Substitutions in a minibinder against the C1q domain of human Otolin-1

The target was the C1q domain of human Otolin-1, with the sequence: ARVPRSAFSAGLSKPFPPPNIPIKFEKILYNDQGNYSPVTGKFNCSIPGTYVFSYHITVRGRPARISLVAQNKKQFKSRETLYGQEIDQASLLVILKLSAGDQVWLEVSKDWNGVYVSAEDDSIFTGFLLYPEETS

The starting design was a 63-residue minibinder with the sequence: SPEKDRREGEMAVDNVRWVIEESKENGKMSKNTLLKALREALNYIKDEEAKKIIRELIKEVEQ

Structure prediction before any mutation:
Amino acid sequence: ARVPRSAFSAGLSKPFPPPNIPIKFEKILYNDQGNYSPVTGKFNCSIPGTYVFSYHITVRGRPARISLVAQNKKQFKSRETLYGQEIDQASLLVILKLSAGDQVWLEVSKDWNGVYVSAEDDSIFTGFLLYPEETS
Amino acid sequence: SPEKDRREGEMAVDNVRWVIEESKENGKMSKNTLLKALREALNYIKDEEAKKIIRELIKEVEQ
Repeated sequence: ARVPRSAFSAGLSKPFPPPNIPIKFEKILYNDQGNYSPVTGKFNCSIPGTYVFSYHITVRGRPARISLVAQNKKQFKSRETLYGQEIDQASLLVILKLSAGDQVWLEVSKDWNGVYVSAEDDSIFTGFLLYPEETS
Repeated sequence: SPEKDRREGEMAVDNVRWVIEESKENGKMSKNTLLKALREALNYIKDEEAKKIIRELIKEVEQ
């Protein structure tokens, strides 16, 4: 049987996303299996298994409080204050075991939405299946 | 179990090879993002032979 595949990588197209809803990474870099939606900002798990998720976010203009949300819970959070700095980076890498139908996305909190993009600075959200759950 | 760990490791190697190959052909996945993800993923793979192979694949991407 063929080994299942699922991967995406998407970039931000507009800075300062609205808080408390999924950040929409509209610049599709890779999404051939169609599991990431730039319209909703969510990765939709179709193949149960163990996944790698990573983001690399340029922070500029405002501090940033970024949450990775999975299974309707804010699983991981990161914070950049920009104290003494004009620009910084926030990153997270996590491994998650997902069931079919699970969704994963990023959010910012309140006005700590300093998630940025420019011609010189990318903000990228990436995920891929490391291995599928073994079926009985 | 060691047998399950080996099977999961074999599938992880296969998926890592595939992700690397797709990034080359499409030219759209950030090399630095991919390397960072692969280096961290090693911490979640139990099979030592699979880890060895993935380390070698990481070196190939770095070049």

All structures and binding effects described here, however plausible, were computed rather than measured.

The first variant changed binder Asn15 to Lys in the first helix and Tyr44 to Met in the second. Neither original residue had assignable contacts, because the starting design could not be placed reliably on the target. Predicted binding was weaker, and the starting design remained the current lead. The variant's placement was also uncertain, leaving the result unexplained.

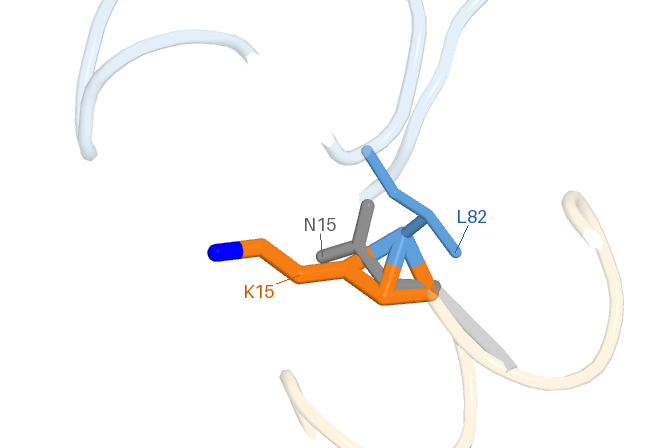
Binder Asn15 to Lys with target Leu82, the old binder overlaid on the new pose, showing the old side chain in gray, the new one in orange and the target in blue. The close-ups each come from a single predicted structure, whose polar contacts are dashed; some don't hold up in repeat predictions, and the text doesn't count them.

Binder Tyr44, with no established partner, was next changed to His alone. The substitution was predicted to be probably deleterious and was not kept. With the smaller, more polar ring there was still no dependable binding mode to interpret.

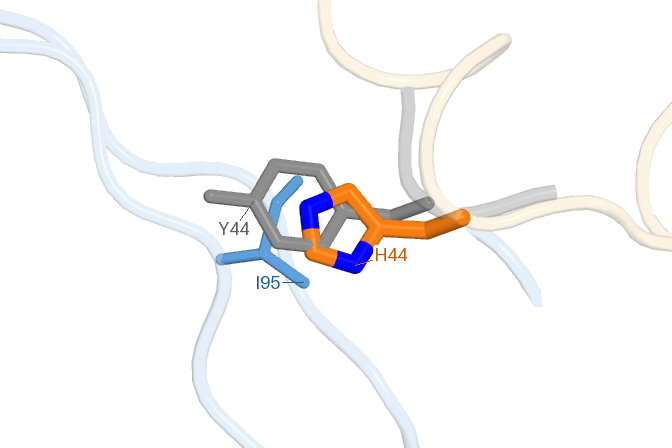
Binder Tyr44 to His, with target Ile95.

The third variant combined Glu8 to Trp and Asn15 to Val in the binder's first helix with Lys28 to His in the loop between the helices, all at positions of unknown contact. The modelled interaction became weaker, and the variant was set aside. Its position on the target was too uncertain to suggest why.

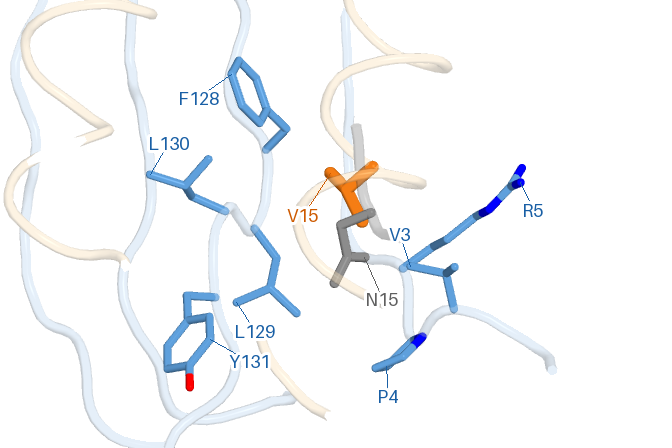
Binder Asn15 to Val, with target Val3 to Arg5 and Phe128 to Tyr131.

Aromatic side chains were then introduced by changing binder Glu8 to Tyr and, in the second helix, Ala37 to Trp and Tyr44 to Trp, again without known prior contacts. This variant was a poorer predicted binder than the starting design, which was retained. The added aromatic surface did not produce a well-defined complex.

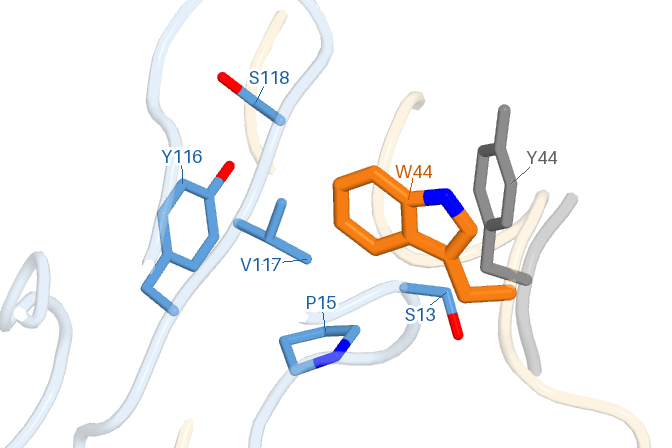
Binder Tyr44 to Trp, the old binder overlaid on the new pose, with target Ser13, Pro15 and Tyr116 to Ser118.

The fifth variant changed Glu40 to Leu in the binder's second helix, where the glutamate's partners were likewise undefined. Predicted binding was far stronger, and the variant became the current lead. The binder now had a defined position, with Leu40 resting against target Leu93, Val94 and Ile95. This nonpolar stretch of strand probably suited an aliphatic side chain much better than a carboxylate, which is costly to remove from water.

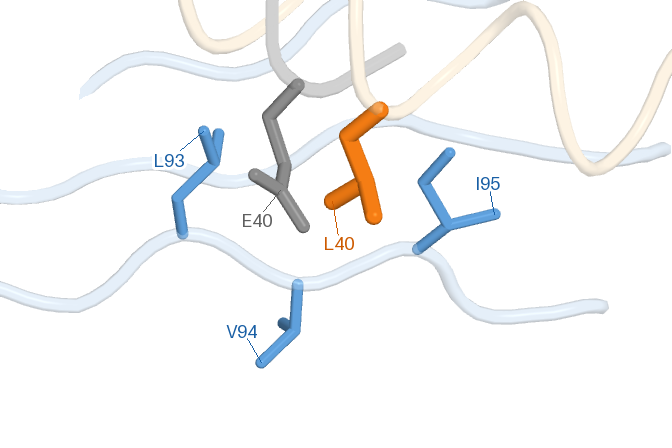
Binder Glu40 to Leu, with target Leu93, Val94 and Ile95.

On this background, binder Asp14 was changed to Ser, Lys28 to Leu and Tyr44 to Phe. Asp14, in the first helix, had touched target Val3 and formed a salt bridge with target Arg5, while Lys28 lay against target Tyr30. Tyr44 had contacted target Ile95 and made a backbone hydrogen bond to target Tyr131. The combination was predicted to strengthen binding greatly and was carried forward.

Binder Leu28 now contacted target Ala7, Phe8 and Tyr30, with a backbone hydrogen bond to target Ser9. Binder Ser14 stayed against target Val3 and hydrogen-bonded to target Arg5, partly through backbone, whereas binder Asn15 lost its bond to that arginine. Phe44 preserved the tyrosine's contacts. The broader nonpolar packing of Leu28 was a plausible contributor, but no substitution was isolated.

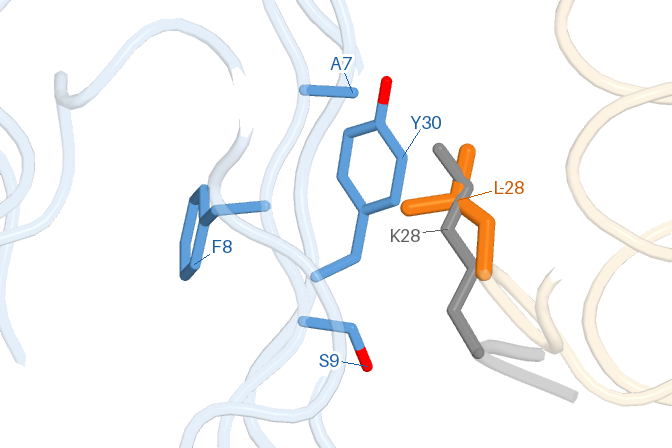
Binder Lys28 to Leu, with target Ala7, Phe8, Ser9 and Tyr30.

The seventh variant changed Leu40 to Val and Ala41 to Val in the binder's second helix. The leucine had covered target Leu93, Val94 and Ile95, and the alanine had touched target Leu130. The modelled interaction became slightly stronger, making this the current lead. Val40 retained target Leu93 and Ile95, and Val41 retained target Leu130. Elsewhere, binder Trp18 reached target Gln33, and binder Glu22 hydrogen-bonded to target Tyr30 while approaching the like charge of target Asp32. Losses included the backbone bond between binder Phe44 and target Tyr131. Redistributing bulk between the neighbouring positions may have seated the helix a little better.

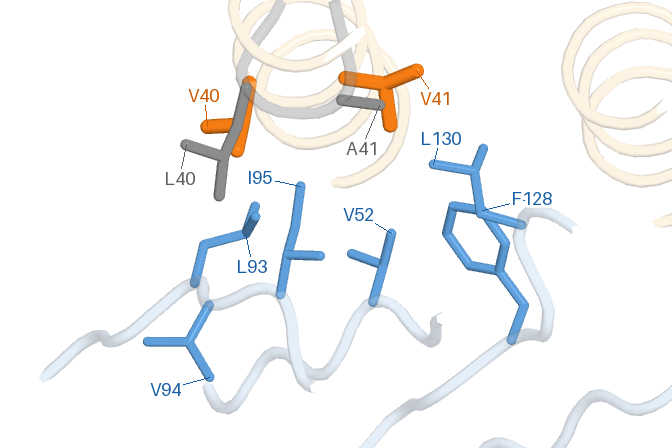
Binder Leu40 to Val and Ala41 to Val, with target Val52, Leu93 to Ile95, Phe128 and Leu130.

Next came binder Arg7 to Lys, Ser14 to Glu and Ala37 to Val. Arg7, in the first helix, had lain against target Glu134 in a salt bridge, Ser14 had hydrogen-bonded to target Arg5, and Ala37 had touched target Phe128. The set was predicted to be neutral and was not adopted. Lys7 kept the salt bridge and Val37 additionally reached target Leu93, but Glu14 lost the bonds to target Arg5. Binder Asn15 gained hydrogen bonds to the target backbone, while binder Trp18 parted from target Tyr30 and Gln33. Gains and losses may have cancelled.

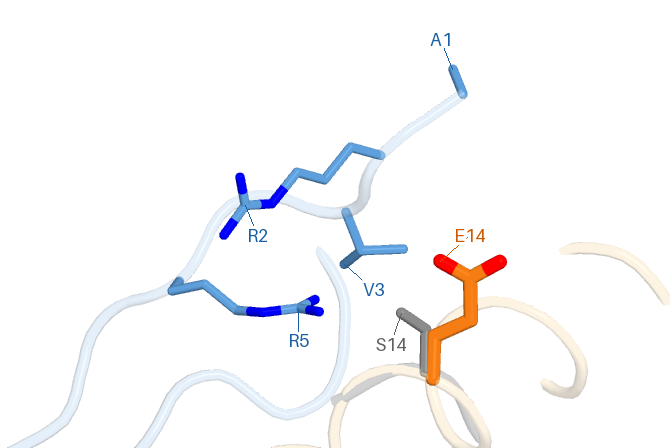
Binder Ser14 to Glu, with target Ala1, Arg2, Val3 and Arg5.

Met11, in the binder's first helix, had contacted target Val3, Tyr131 and Pro132, and was changed to Ser. Predicted binding was essentially unchanged, and the current lead stood. The serine touched only target Tyr131, and binder Met29 lost contact with target Thr126. The methionine's wider reach at position 11 therefore appeared to contribute little.

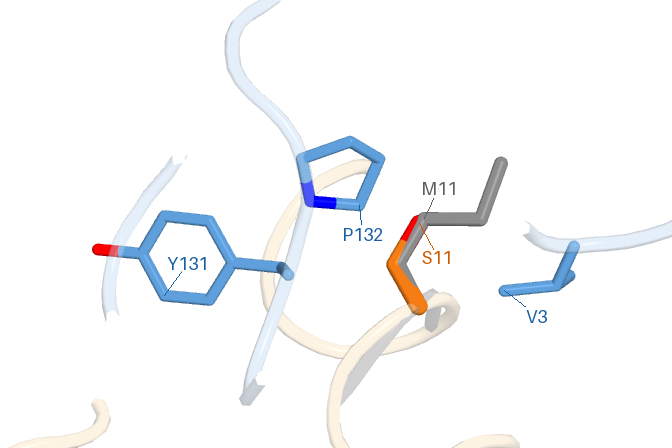
Binder Met11 to Ser, with target Val3, Tyr131 and Pro132.

The tenth variant changed binder Trp18 to Val, Val40 to Leu and Phe44 to Trp. From the first helix, Trp18 had spanned target Arg5, Ser6, Ala7, Tyr30 and Gln33. Val40 had touched target Leu93 and Ile95, and Phe44 had sat among target Thr50, Ile95, Leu130 and Tyr131. These substitutions were predicted to weaken binding and were discarded.

Val18 reached only target Arg5, Leu40 regained target Val94, and Trp44 hydrogen-bonded to target Tyr131 but lost target Leu130. Since leucine had already been accommodated at position 40, removal of the broad indole at position 18 seemed a likelier cause, although the larger ring at position 44 could also have contributed.

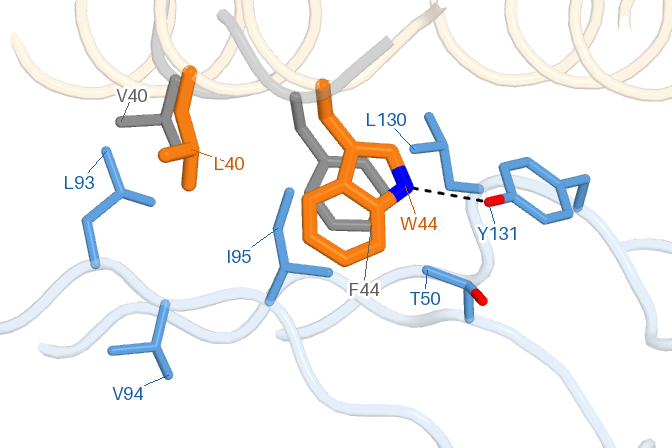
Binder Phe44 to Trp and Val40 to Leu, with target Thr50, Leu93 to Ile95, Leu130 and Tyr131.

Binder Arg7 was then changed to Glu, Ser14 to Asp and Val41 to Ile. Their partners had included target Glu134, Arg5 and Leu130, respectively. The modelled interaction stayed about as strong, and the current lead was kept. Glu7 put a negative charge near target Glu134, which instead formed a salt bridge with binder Lys4. Asp14 paired with target Arg5, and Ile41 contacted target Val52, Phe128 and Leu130. The new salt bridges and packing may have offset the repulsion, or these charges may have mattered little.

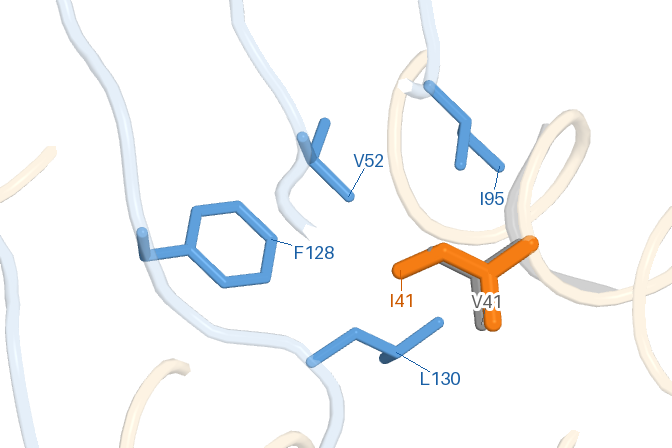
Binder Val41 to Ile, with target Val52, Ile95, Phe128 and Leu130.

The twelfth variant combined binder Ala12 to Tyr and Ser14 to Leu in the first helix with Ile45 to Trp in the loop after the second. Ala12 had touched target Leu130, Ser14 target Val3 and Arg5, and Ile45 target Tyr131. It was a far poorer predicted binder and was dropped. The new residues kept the same partners, although Leu14 lacked the serine's side-chain hydrogen bond. Binder Asn15 lost its bond to the backbone of target Leu130, and binder Trp18 separated from target Tyr30 and Gln33. The added bulk may have displaced the first helix, but the effect could not be assigned to one substitution.

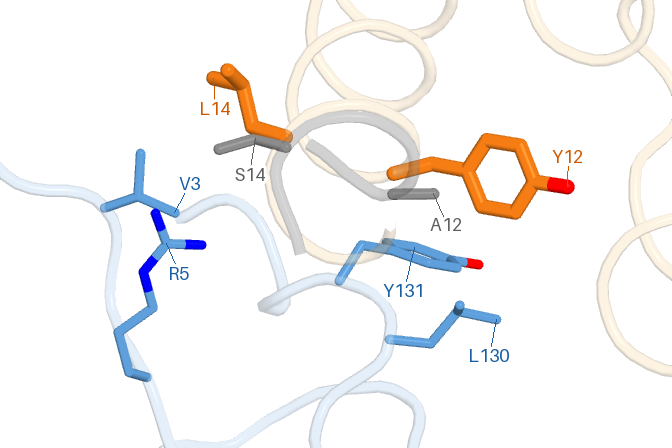
Binder Ser14 to Leu and Ala12 to Tyr, with target Val3, Arg5, Leu130 and Tyr131.

Binder Val41, which had rested on target Leu130, was changed to Met alone. Predicted binding was far weaker, so valine was retained. Met41 contacted target Val52, Phe128 and Leu130, just as the tolerated isoleucine had, so its partners did not explain the difference. Binder Thr33 and Lys36 newly met target His56 and Leu93, respectively, suggesting a shift of the helix. The site may have accommodated compact, branched side chains better than a long, flexible one.

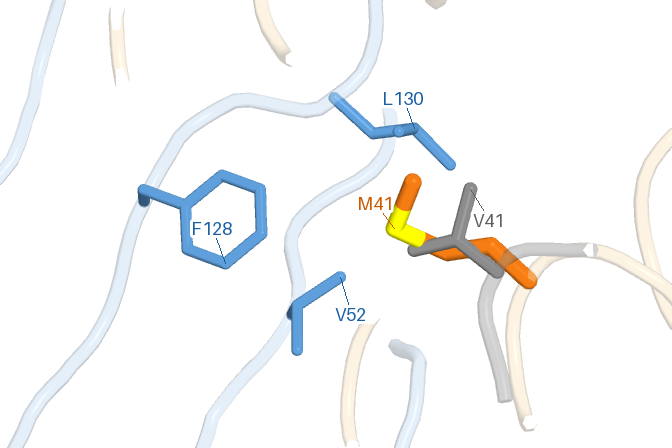
Binder Val41 to Met, with target Val52, Phe128 and Leu130.

The fourteenth variant changed binder Glu8 to Val. The glutamate had lain against target Tyr131 and hydrogen-bonded to it. The substitution was predicted to be neutral and was not carried forward. Valine preserved the packing without the hydrogen bond, and binder Trp18 lost contact with target Tyr30. The bond probably added little, as is common where water competes for polar groups.

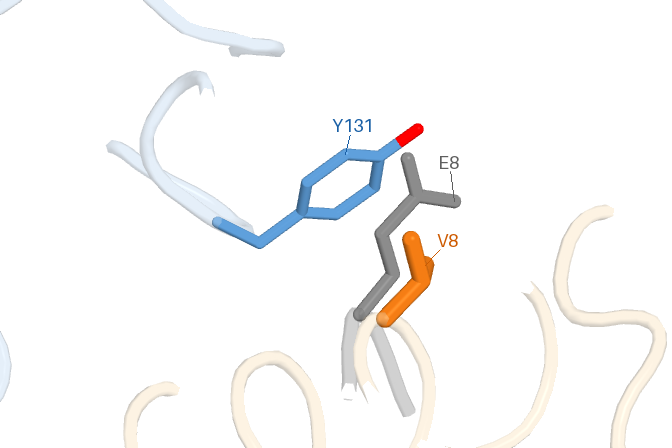
Binder Glu8 to Val, with target Tyr131.

Binder Glu8 to Ile was then combined with Ser14 to Val and Met29 to Asn. Glu8 and Ser14 had hydrogen-bonded to target Tyr131 and Arg5, respectively, and Met29, in the loop between the helices, had touched target Thr126 and Phe128. Predicted binding remained similar, leaving the current lead in place. Ile8 and Val14 made only packing contacts, with target Tyr131 and Val3, while Asn29 exchanged packing for a hydrogen bond to target Thr126. These positions appeared tolerant, although compensation among them could not be excluded.

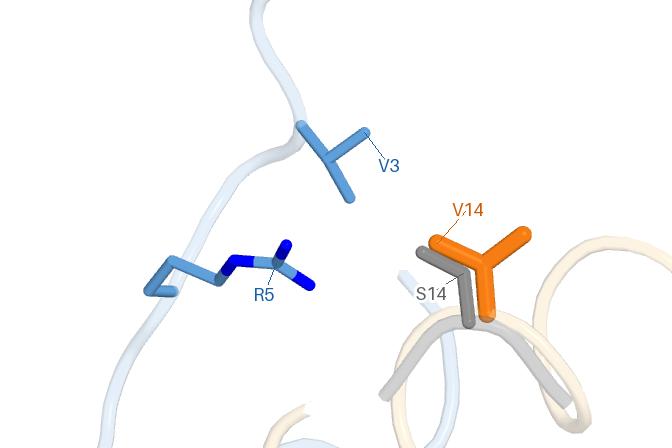
Binder Ser14 to Val, with target Val3 and Arg5.

Lys4, early in the binder's first helix, had only grazed target Glu134 and was changed to Tyr. The modelled interaction was neither appreciably stronger nor weaker, and the substitution was not kept. Tyrosine lay against target Glu134, a loop contact that was probably too peripheral to matter.

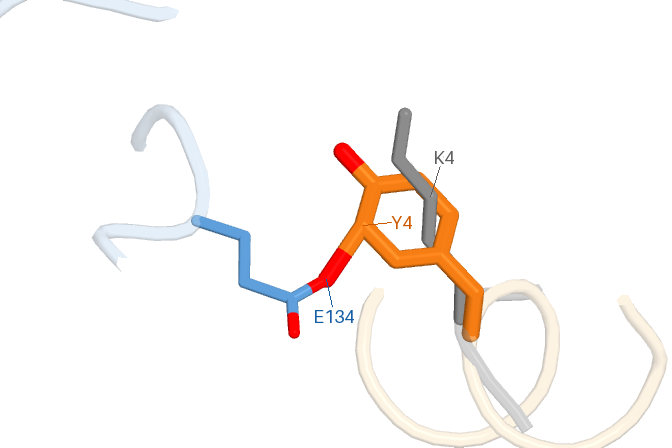
Binder Lys4 to Tyr, with target Glu134.

The best design overall was the seventh variant, a far better predicted binder than the starting design, with a confidently modelled interface. It carried Asp14 to Ser, Lys28 to Leu, Glu40 to Val, Ala41 to Val and Tyr44 to Phe.

Its sequence was: SPEKDRREGEMAVSNVRWVIEESKENGLMSKNTLLKALRVVLNFIKDEEAKKIIRELIKEVEQ

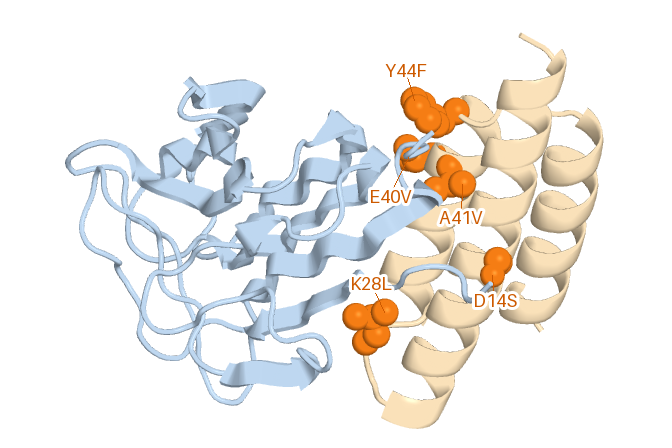
The whole final complex, with the target in pale blue, the binder in pale orange and the side chains that differ from the starting design as orange spheres.

Taken together, the predictions favored close nonpolar packing on the target strands bearing Leu93, Ile95, Phe128 and Leu130. The clearest preferences were for Leu or Val rather than Glu at binder position 40, and for a compact side chain such as Val or Ile rather than Met at position 41. On the less direct evidence of combined substitutions, they also favored binder Trp18 and Leu28 over target Ala7 and Tyr30, and binder Phe44 beside target Ile95 and Tyr131. Binder positions 4, 7, 8, 11, 14 and 29 accepted changes in charge or polarity with little predicted effect. Beyond Glu40 and Met41, the predictions argued against enlarging binder positions 12, 14 and 45 together, and against shrinking binder Trp18 while enlarging positions 40 and 44.